# Side-chain replacements in a minibinder against a molybdopterin synthase subunit

The target is the molybdopterin synthase sulfur carrier subunit from Xanthomonadales.

Target sequence: MSVTVTVLYFASLREAAGIEREQVQTAAADLRALYAELDARHGLRWPSQRLRVAVDGAFVGWDDALREGSEVVFIPPVSGG

Starting binder, 67 residues: PNKKAARLAVLIIELAREDGWSKETTQNFLSEVKGLSGEMQEKIAKLKDAKTDEEFNAILDELVALA

The predicted pose of the binder on its target:
């Protein structure tokens, strides 16, 4: 099964990806698999364990499934936090 | 105004408060959110001018109320 989501990159993730957003068509089973796919594509610098993930403005779990048309946000670590 | 953008701004504010982000970091993340109303964008720009923690947090509260 394949869905299309919009991925938003902030801060160091935006710098690593070279873009602030993209549409992604993916067969990833969950957000963890999606992030792994994007890390392989862009060379993102953080393992998912160091990030927070949100979908459509709400924090979600890394094992949650993707939804067609959703907006996925990865939030990198903030220093001094 | 984009409802998803407004919800993302609120989520950023909640995370910043929970994790104790600096004022500069909080403002920087909020300024990266696209699709916010002009009123919300204006309030985000005002964060740089806040002189006290009280003023800064009042602006964040206004953003949450607008969202």
């Amino acid at each position: 099964m394949s869905v299309t989501v919009t991925v938003l990159y902030f801060a160091s993730l935006r710098e690593a990806a070279g873009i602030e957003r993209e549409q992604v068509q993916t067969a990833a089973a969950d957000l963890r698999a999606l992030y792994a796919e994007l890390d392989a594509r862009h060379g993102l610098r953080w393992p998912s364990q160091r990030l927070r993930v949100a979908v459509d403005g709400a924090f979600v779990g890394w094992d949650d499934a993707l939804r067609e048309g959703s907006e996925v946000v990865f939030i990198p670590p903030v220093s001094g936090g | 105004p984009n409802k998803k953008a407004a919800r993302l701004a609120v989520l950023i504010i909640e995370l910043a408060r929970e994790d104790g982000w600096s004022k500069e970091t909080t403002q920087n993340f909020l300024s990266e959110v696209k699709g916010l109303s002009g009123e919300m964008q204006e309030k985000i720009a005002k964060l740089k001018d806040a002189k006290t923690d009280e003023e800064f947090n009042a602006i964040l509260d206004e953003l949450v109320a607008l969202a």

Every structure and binding outcome described here is a computational prediction, not a measurement.

1. The first variant changes binder Leu8 to Val and Glu18 to Lys, both in helix 1. Leu8 rests against target Phe10 and Val73, while Glu18 forms a salt bridge with target Arg52. The variant ranks far lower than the starting design, and the binder cannot be placed reliably. Valine may fall short of the hydrophobic surface and lysine may repel the arginine, but the two effects cannot be separated.

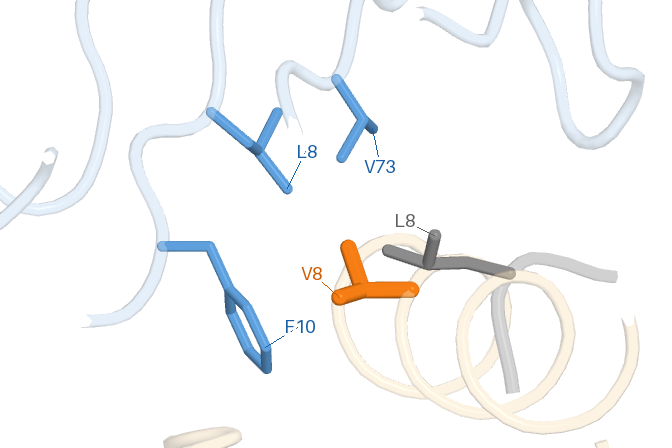
Binder Leu8 to Val, with the old side chain in gray, the new one in orange, and target Leu8, Phe10 and Val73 in blue. Only one of the repeated predictions is pictured each time, with dashes for its possible hydrogen bonds; the description keeps to bonds found in a majority of the models.

2. In helix 2, binder Phe29 to Gln replaces a ring that lies against target Phe10, Ala11 and Val78. This is predicted to weaken binding greatly. No dependable binding mode emerges, which suggests that in the starting design a polar amide cannot stand in for the ring among these nonpolar neighbors.

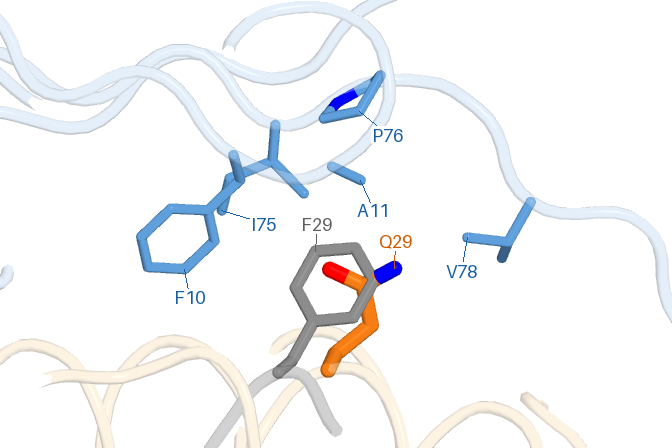
Binder Phe29 to Gln, with target Phe10, Ala11, Ile75 and Val78.

3. This variant combines binder Leu8 to Ile, Val10 to Ile and Glu32 to Ser. Leu8 touches target Phe10 and Val73, and Val10 has no lasting contact. Glu32, in helix 2, meets target Phe10, hydrogen-bonds to the Ala11 backbone and pairs with Arg14. The combination ranks far lower, leaving the binder's position uncertain. Serine is probably too short for the glutamate's contacts, and a beta-branched residue may fit poorly at position 8, though neither is tested alone.

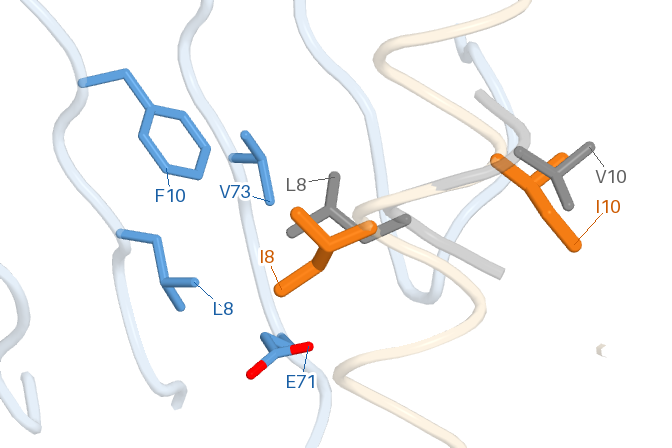
Binder Leu8 to Ile and Val10 to Ile, with target Leu8, Phe10, Glu71 and Val73.

4. Binder Lys4 to Asn and Leu15 to Ser both fall in helix 1. Lys4 forms a salt bridge with target Asp56 and a hydrogen bond to the Gly69 backbone; Leu15 sits against target Phe59 and Ile75. The variant is predicted to bind much more weakly and finds no convincing placement. Losing a charge pair and a hydrophobic contact together is a plausible cause.

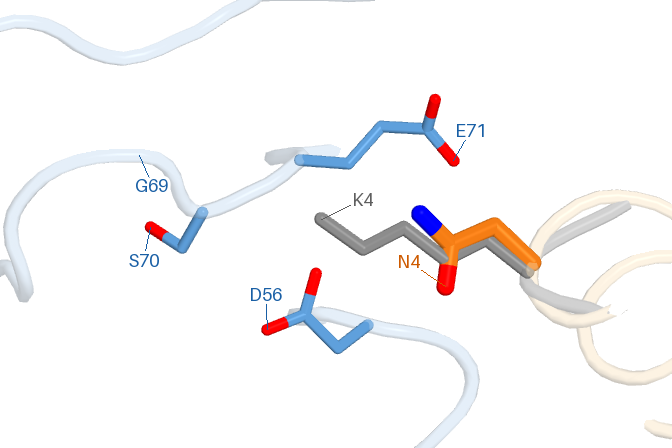
Binder Lys4 to Asn, with the variant laid onto the earlier pose near target Asp56 and Gly69.

5. Next come binder Glu14 to Gln, Glu32 to Gln and Lys34 to Arg. Glu14, in helix 1, makes no persistent contact, Glu32 engages target Phe10, Ala11 and Arg14, and Lys34, in the loop after helix 2, grazes target Glu20. The variant ranks higher and becomes the best design so far. Gln32 keeps contact with target Phe10, reaches Glu20, and hydrogen-bonds to Arg14 and the Tyr9 backbone. Binder Arg34 forms a salt bridge with target Glu20, although it also lies against the like-charged Arg21. A neutral amide and a long basic side chain may suit this patch of mixed charge, but no single replacement can take the credit.

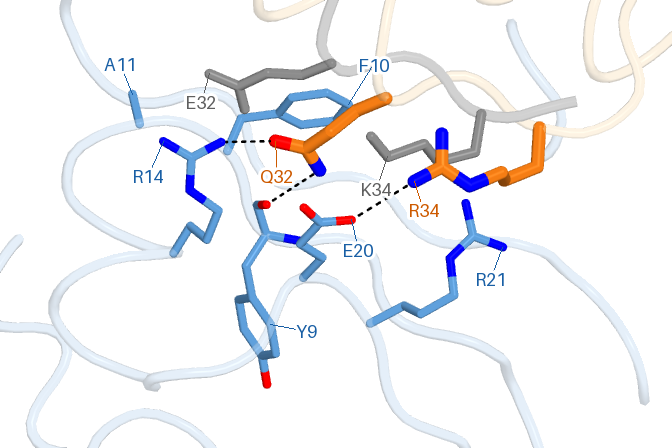
Binder Glu32 to Gln and Lys34 to Arg, with target Tyr9, Phe10, Arg14, Glu20 and Arg21.

6. With those three carried forward, binder Lys4 to Glu reverses the charge of the residue paired with target Asp56. The replacement is predicted to weaken binding sharply. The complex is no longer well defined, probably because two carboxylates would repel where the salt bridge was.

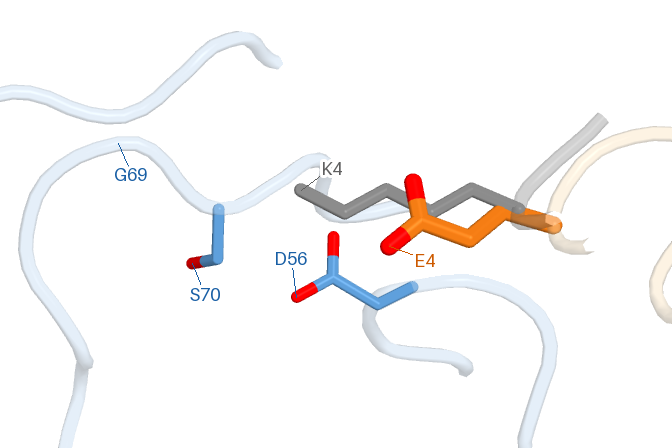
Binder Lys4 to Glu, with target Asp56, Gly69 and Ser70.

7. Binder Trp21 to Ile alters the loop between helices 1 and 2, where the indole covers target Ile75 and Val78. It ranks far below the best design so far, with no trustworthy placement. Isoleucine is also hydrophobic, so the likely problem is that it lacks the reach and breadth of the ring.

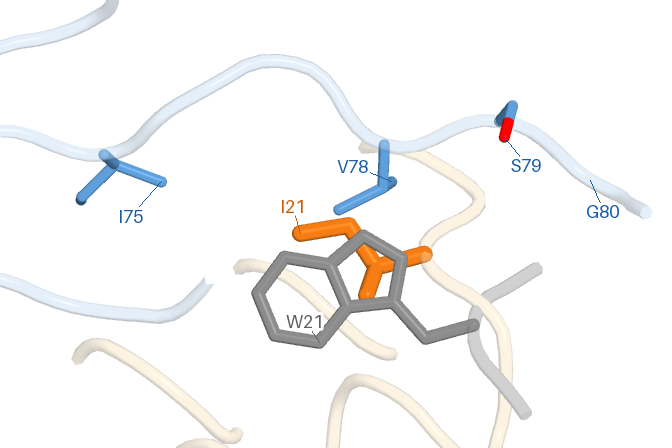
Binder Trp21 to Ile, with target Ile75, Val78, Ser79 and Gly80.

8. Here binder Pro1 to Ser accompanies Lys4 to Glu. The N-terminal proline has no regular partner on the target, and Lys4 pairs with target Asp56. The variant is predicted to bind far more weakly. As in variant 6, the binder has no clear position, so serine evidently does not offset the presumed repulsion.

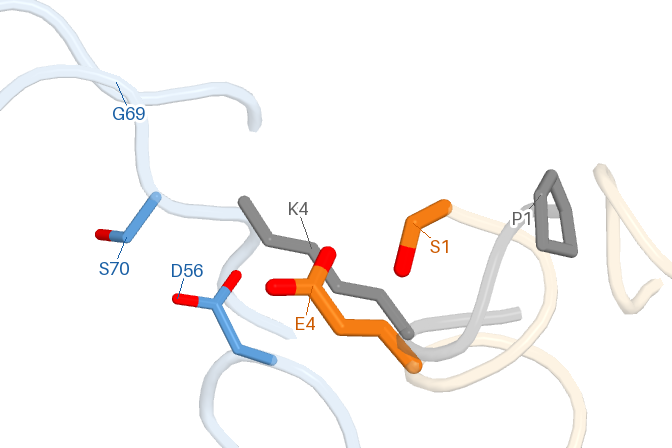
Binder Lys4 to Glu and Pro1 to Ser, with target Asp56, Gly69 and Ser70.

9. Binder Lys4 to Glu is now combined with Phe29 to Gln, replacing both the partner of target Asp56 and the ring against target Phe10, Ala11 and Val78. The pair ranks higher and is carried forward, although each replacement ranked far lower separately. The binder shifts on the target. Glu4 now forms a salt bridge with target Arg21 and touches Leu8 and the like-charged Glu71, while Gln29 meets target Phe10 and Val78. Binder Arg7 trades a hydrogen bond to the target's Asp56 backbone for a salt bridge with Glu71. Binder Leu8 moves from target Val73 to Ile75, Leu11 gains target Ala54, and Trp21 loses target Ile75. Since only position 29 distinguishes this from variant 6, removing the ring probably permits an arrangement in which the glutamate finds a positive partner.

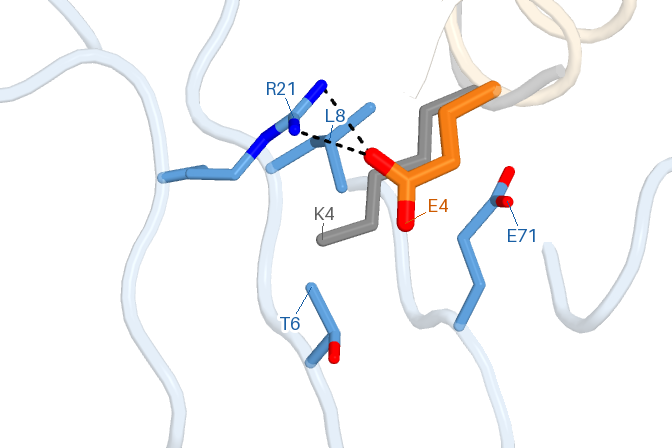
Binder Lys4 to Glu, with the old binder laid onto the new pose beside target Thr6, Leu8, Arg21 and Glu71.

10. In the shifted arrangement, binder Leu15 to Ser shortens a side chain that lies against target Arg52 and Ile75. This is predicted to weaken binding substantially. Serine only brushes target Arg52 and Phe59, and although binder Gln14 picks up Phe59, binder Leu8 and Ile12 both lose target Ile75. Leu15 thus appears to hold a whole hydrophobic cluster together.

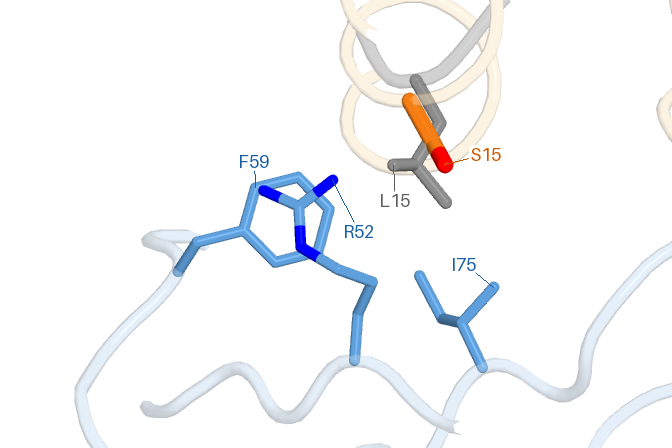
Binder Leu15 to Ser, with target Arg52, Phe59 and Ile75.

11. Binder Pro1 to Ser is tried alone, with the proline now just within reach of target Arg21. The variant is predicted to bind more tightly and becomes the best design so far. Ser1 makes no stable contact itself, but binder Glu4 now nestles against target Arg21 as well as pairing with its charge. Removing the proline ring may give that pair room to settle.

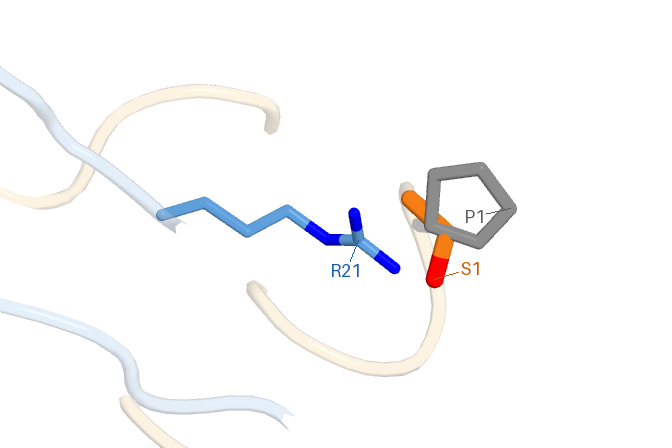
Binder Pro1 to Ser, with target Arg21.

12. This variant brings binder Glu4 to Pro, Val33 to Ile and Arg34 to Ala. Glu4 contacts target Leu8, Arg21 and Glu71; in the loop, Val33 touches target Phe10, and Arg34 lies on target Glu20 near Arg14. The variant ranks lower. Pro4 keeps only target Glu71, Ile33 still meets Phe10, and Ala34 hardly reaches the target. The lost salt bridge at position 4 and the reduced contact at 34 are both plausible contributors.

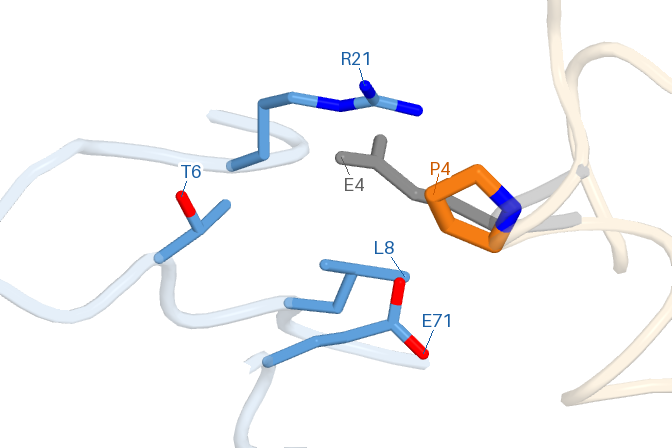
Binder Glu4 to Pro, with target Thr6, Leu8, Arg21 and Glu71.

13. Binder Gln29 to Leu and Val33 to Trp change residues that touch target Val78 and Phe10, respectively. Together they are predicted to weaken binding severely, and the modelled complex is too uncertain to assign contacts. Tryptophan may be too bulky beside Phe10, or leucine may disfavor the shifted arrangement.

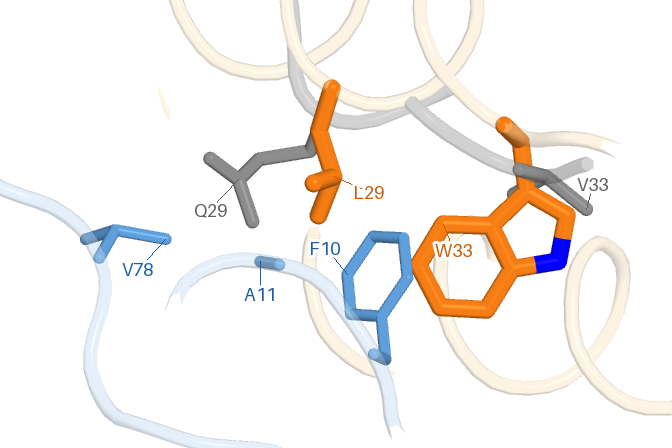
Binder Gln29 to Leu and Val33 to Trp, with the variant laid onto the earlier pose near target Phe10, Ala11 and Val78.

14. Binder Glu18 to Asp keeps the charge but shortens the side chain that pairs with target Arg52. The ranking is about the same, and Glu18 stays. Aspartate has no consistent contact with the target, which suggests that this salt bridge contributes little, as is common for ion pairs exposed to water.

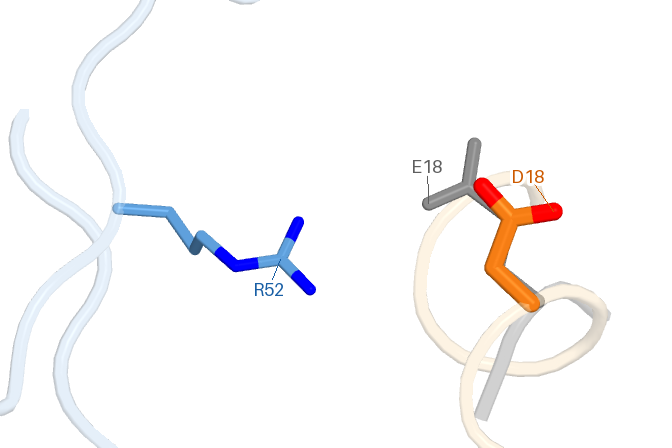
Binder Glu18 to Asp, with target Arg52.

15. Binder Val33 to Leu adds a carbon to the loop residue against target Phe10. Predicted binding is essentially unchanged, so Val33 remains. Leucine keeps that contact, while binder Leu8 gains target Val73 and binder Gln32 gains target Ala11. The position seems to tolerate modest growth, though the contacts do not explain why the extra packing brings no benefit.

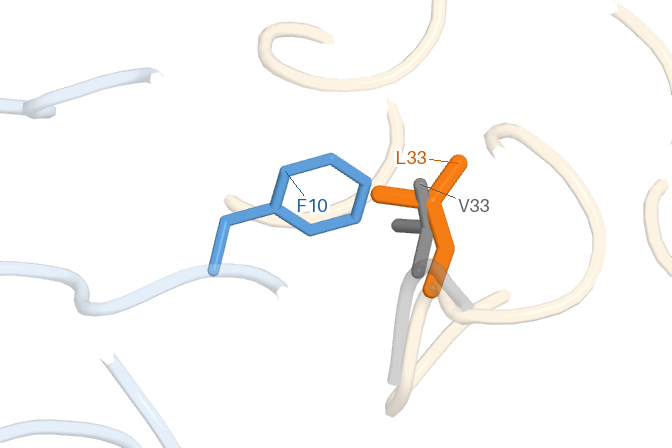
Binder Val33 to Leu, with target Phe10.

16. Binder Leu8 to Met, Leu15 to Arg and Val33 to Ser come together. Leu8 touches target Phe10 and Ile75, Leu15 touches target Arg52, Phe59 and Ile75, and Val33 touches target Phe10. The variant ranks far lower. Met8 exchanges target Ile75 for target Leu8, Arg15 hydrogen-bonds to the target's Ile75 backbone but loses Phe59, and Ser33 only skims Phe10. Binder Glu4, Arg7 and Ile12 also lose their packing with target Arg21, Gly57 and Ile75, respectively. The likely cost is a looser hydrophobic cluster, along with a positive charge set against target Arg52.

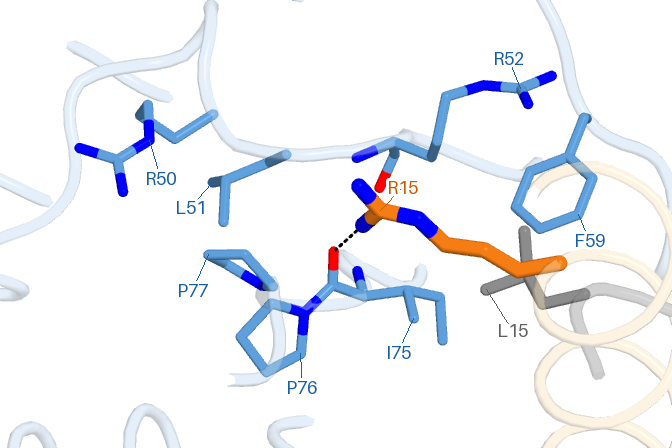
Binder Leu15 to Arg, with target Arg52, Phe59, Ile75 and their neighbors.

17. Binder Glu4 to Leu puts a nonpolar side chain where glutamate pairs with target Arg21 and touches target Leu8 and Glu71. The variant is predicted to bind more weakly. Leucine retains the latter two contacts but loses Arg21, suggesting that the salt bridge outweighs any repulsion from Glu71. This also fits the result with proline in variant 12.

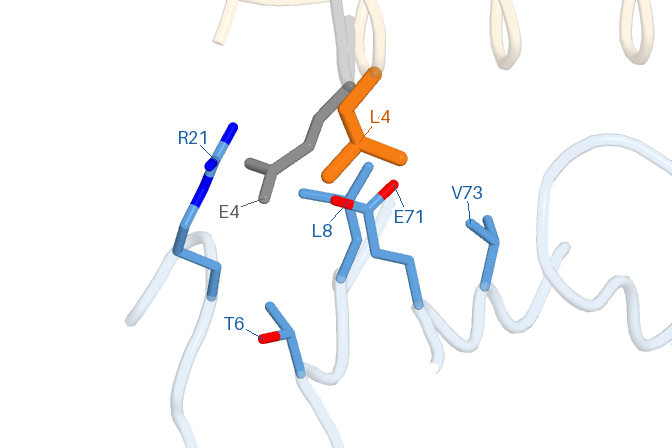
Binder Glu4 to Leu, with target Thr6, Leu8, Arg21, Glu71 and Val73.

The best design overall is variant 11, which carries Pro1 to Ser, Lys4 to Glu, Glu14 to Gln, Phe29 to Gln, Glu32 to Gln and Lys34 to Arg. It ranks far higher than the start, and its interface is predicted with confidence.

Final sequence: SNKEAARLAVLIIQLAREDGWSKETTQNQLSQVRGLSGEMQEKIAKLKDAKTDEEFNAILDELVALA

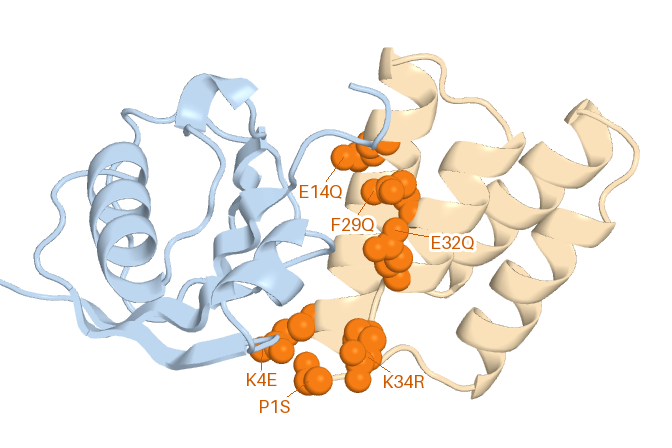
The whole final complex, with the target in pale blue, the binder in pale orange, and side chains that differ from the start as orange spheres.

The predictions favor a binder that covers the target's hydrophobic surface at Phe10, Phe59, Ile75 and Val78. Binder Leu8, Leu11, Ile12 and Leu15 supply the nonpolar face of helix 1, with the clearest evidence for Leu15. Trp21, Thr25 and Gln29 meet target Val78, and either valine or leucine at 33 suits target Phe10.

Around that surface, they favor Glu4 facing target Arg21, provided Gln29 accompanies it, along with Ser1 nearby and Arg7 paired with target Glu71. Gln14, Gln32 and Arg34 are supported only as a group, and the salt bridge from Glu18 looks dispensable. They disfavor polar residues at 15, isoleucine at 21 (tested before the shift), loss of the acid at 4 after the shift, and Leu29 combined with Trp33. Above all, positions 4 and 29 need to be chosen together, because the charge favored at 4 appears to depend on how the binder sits.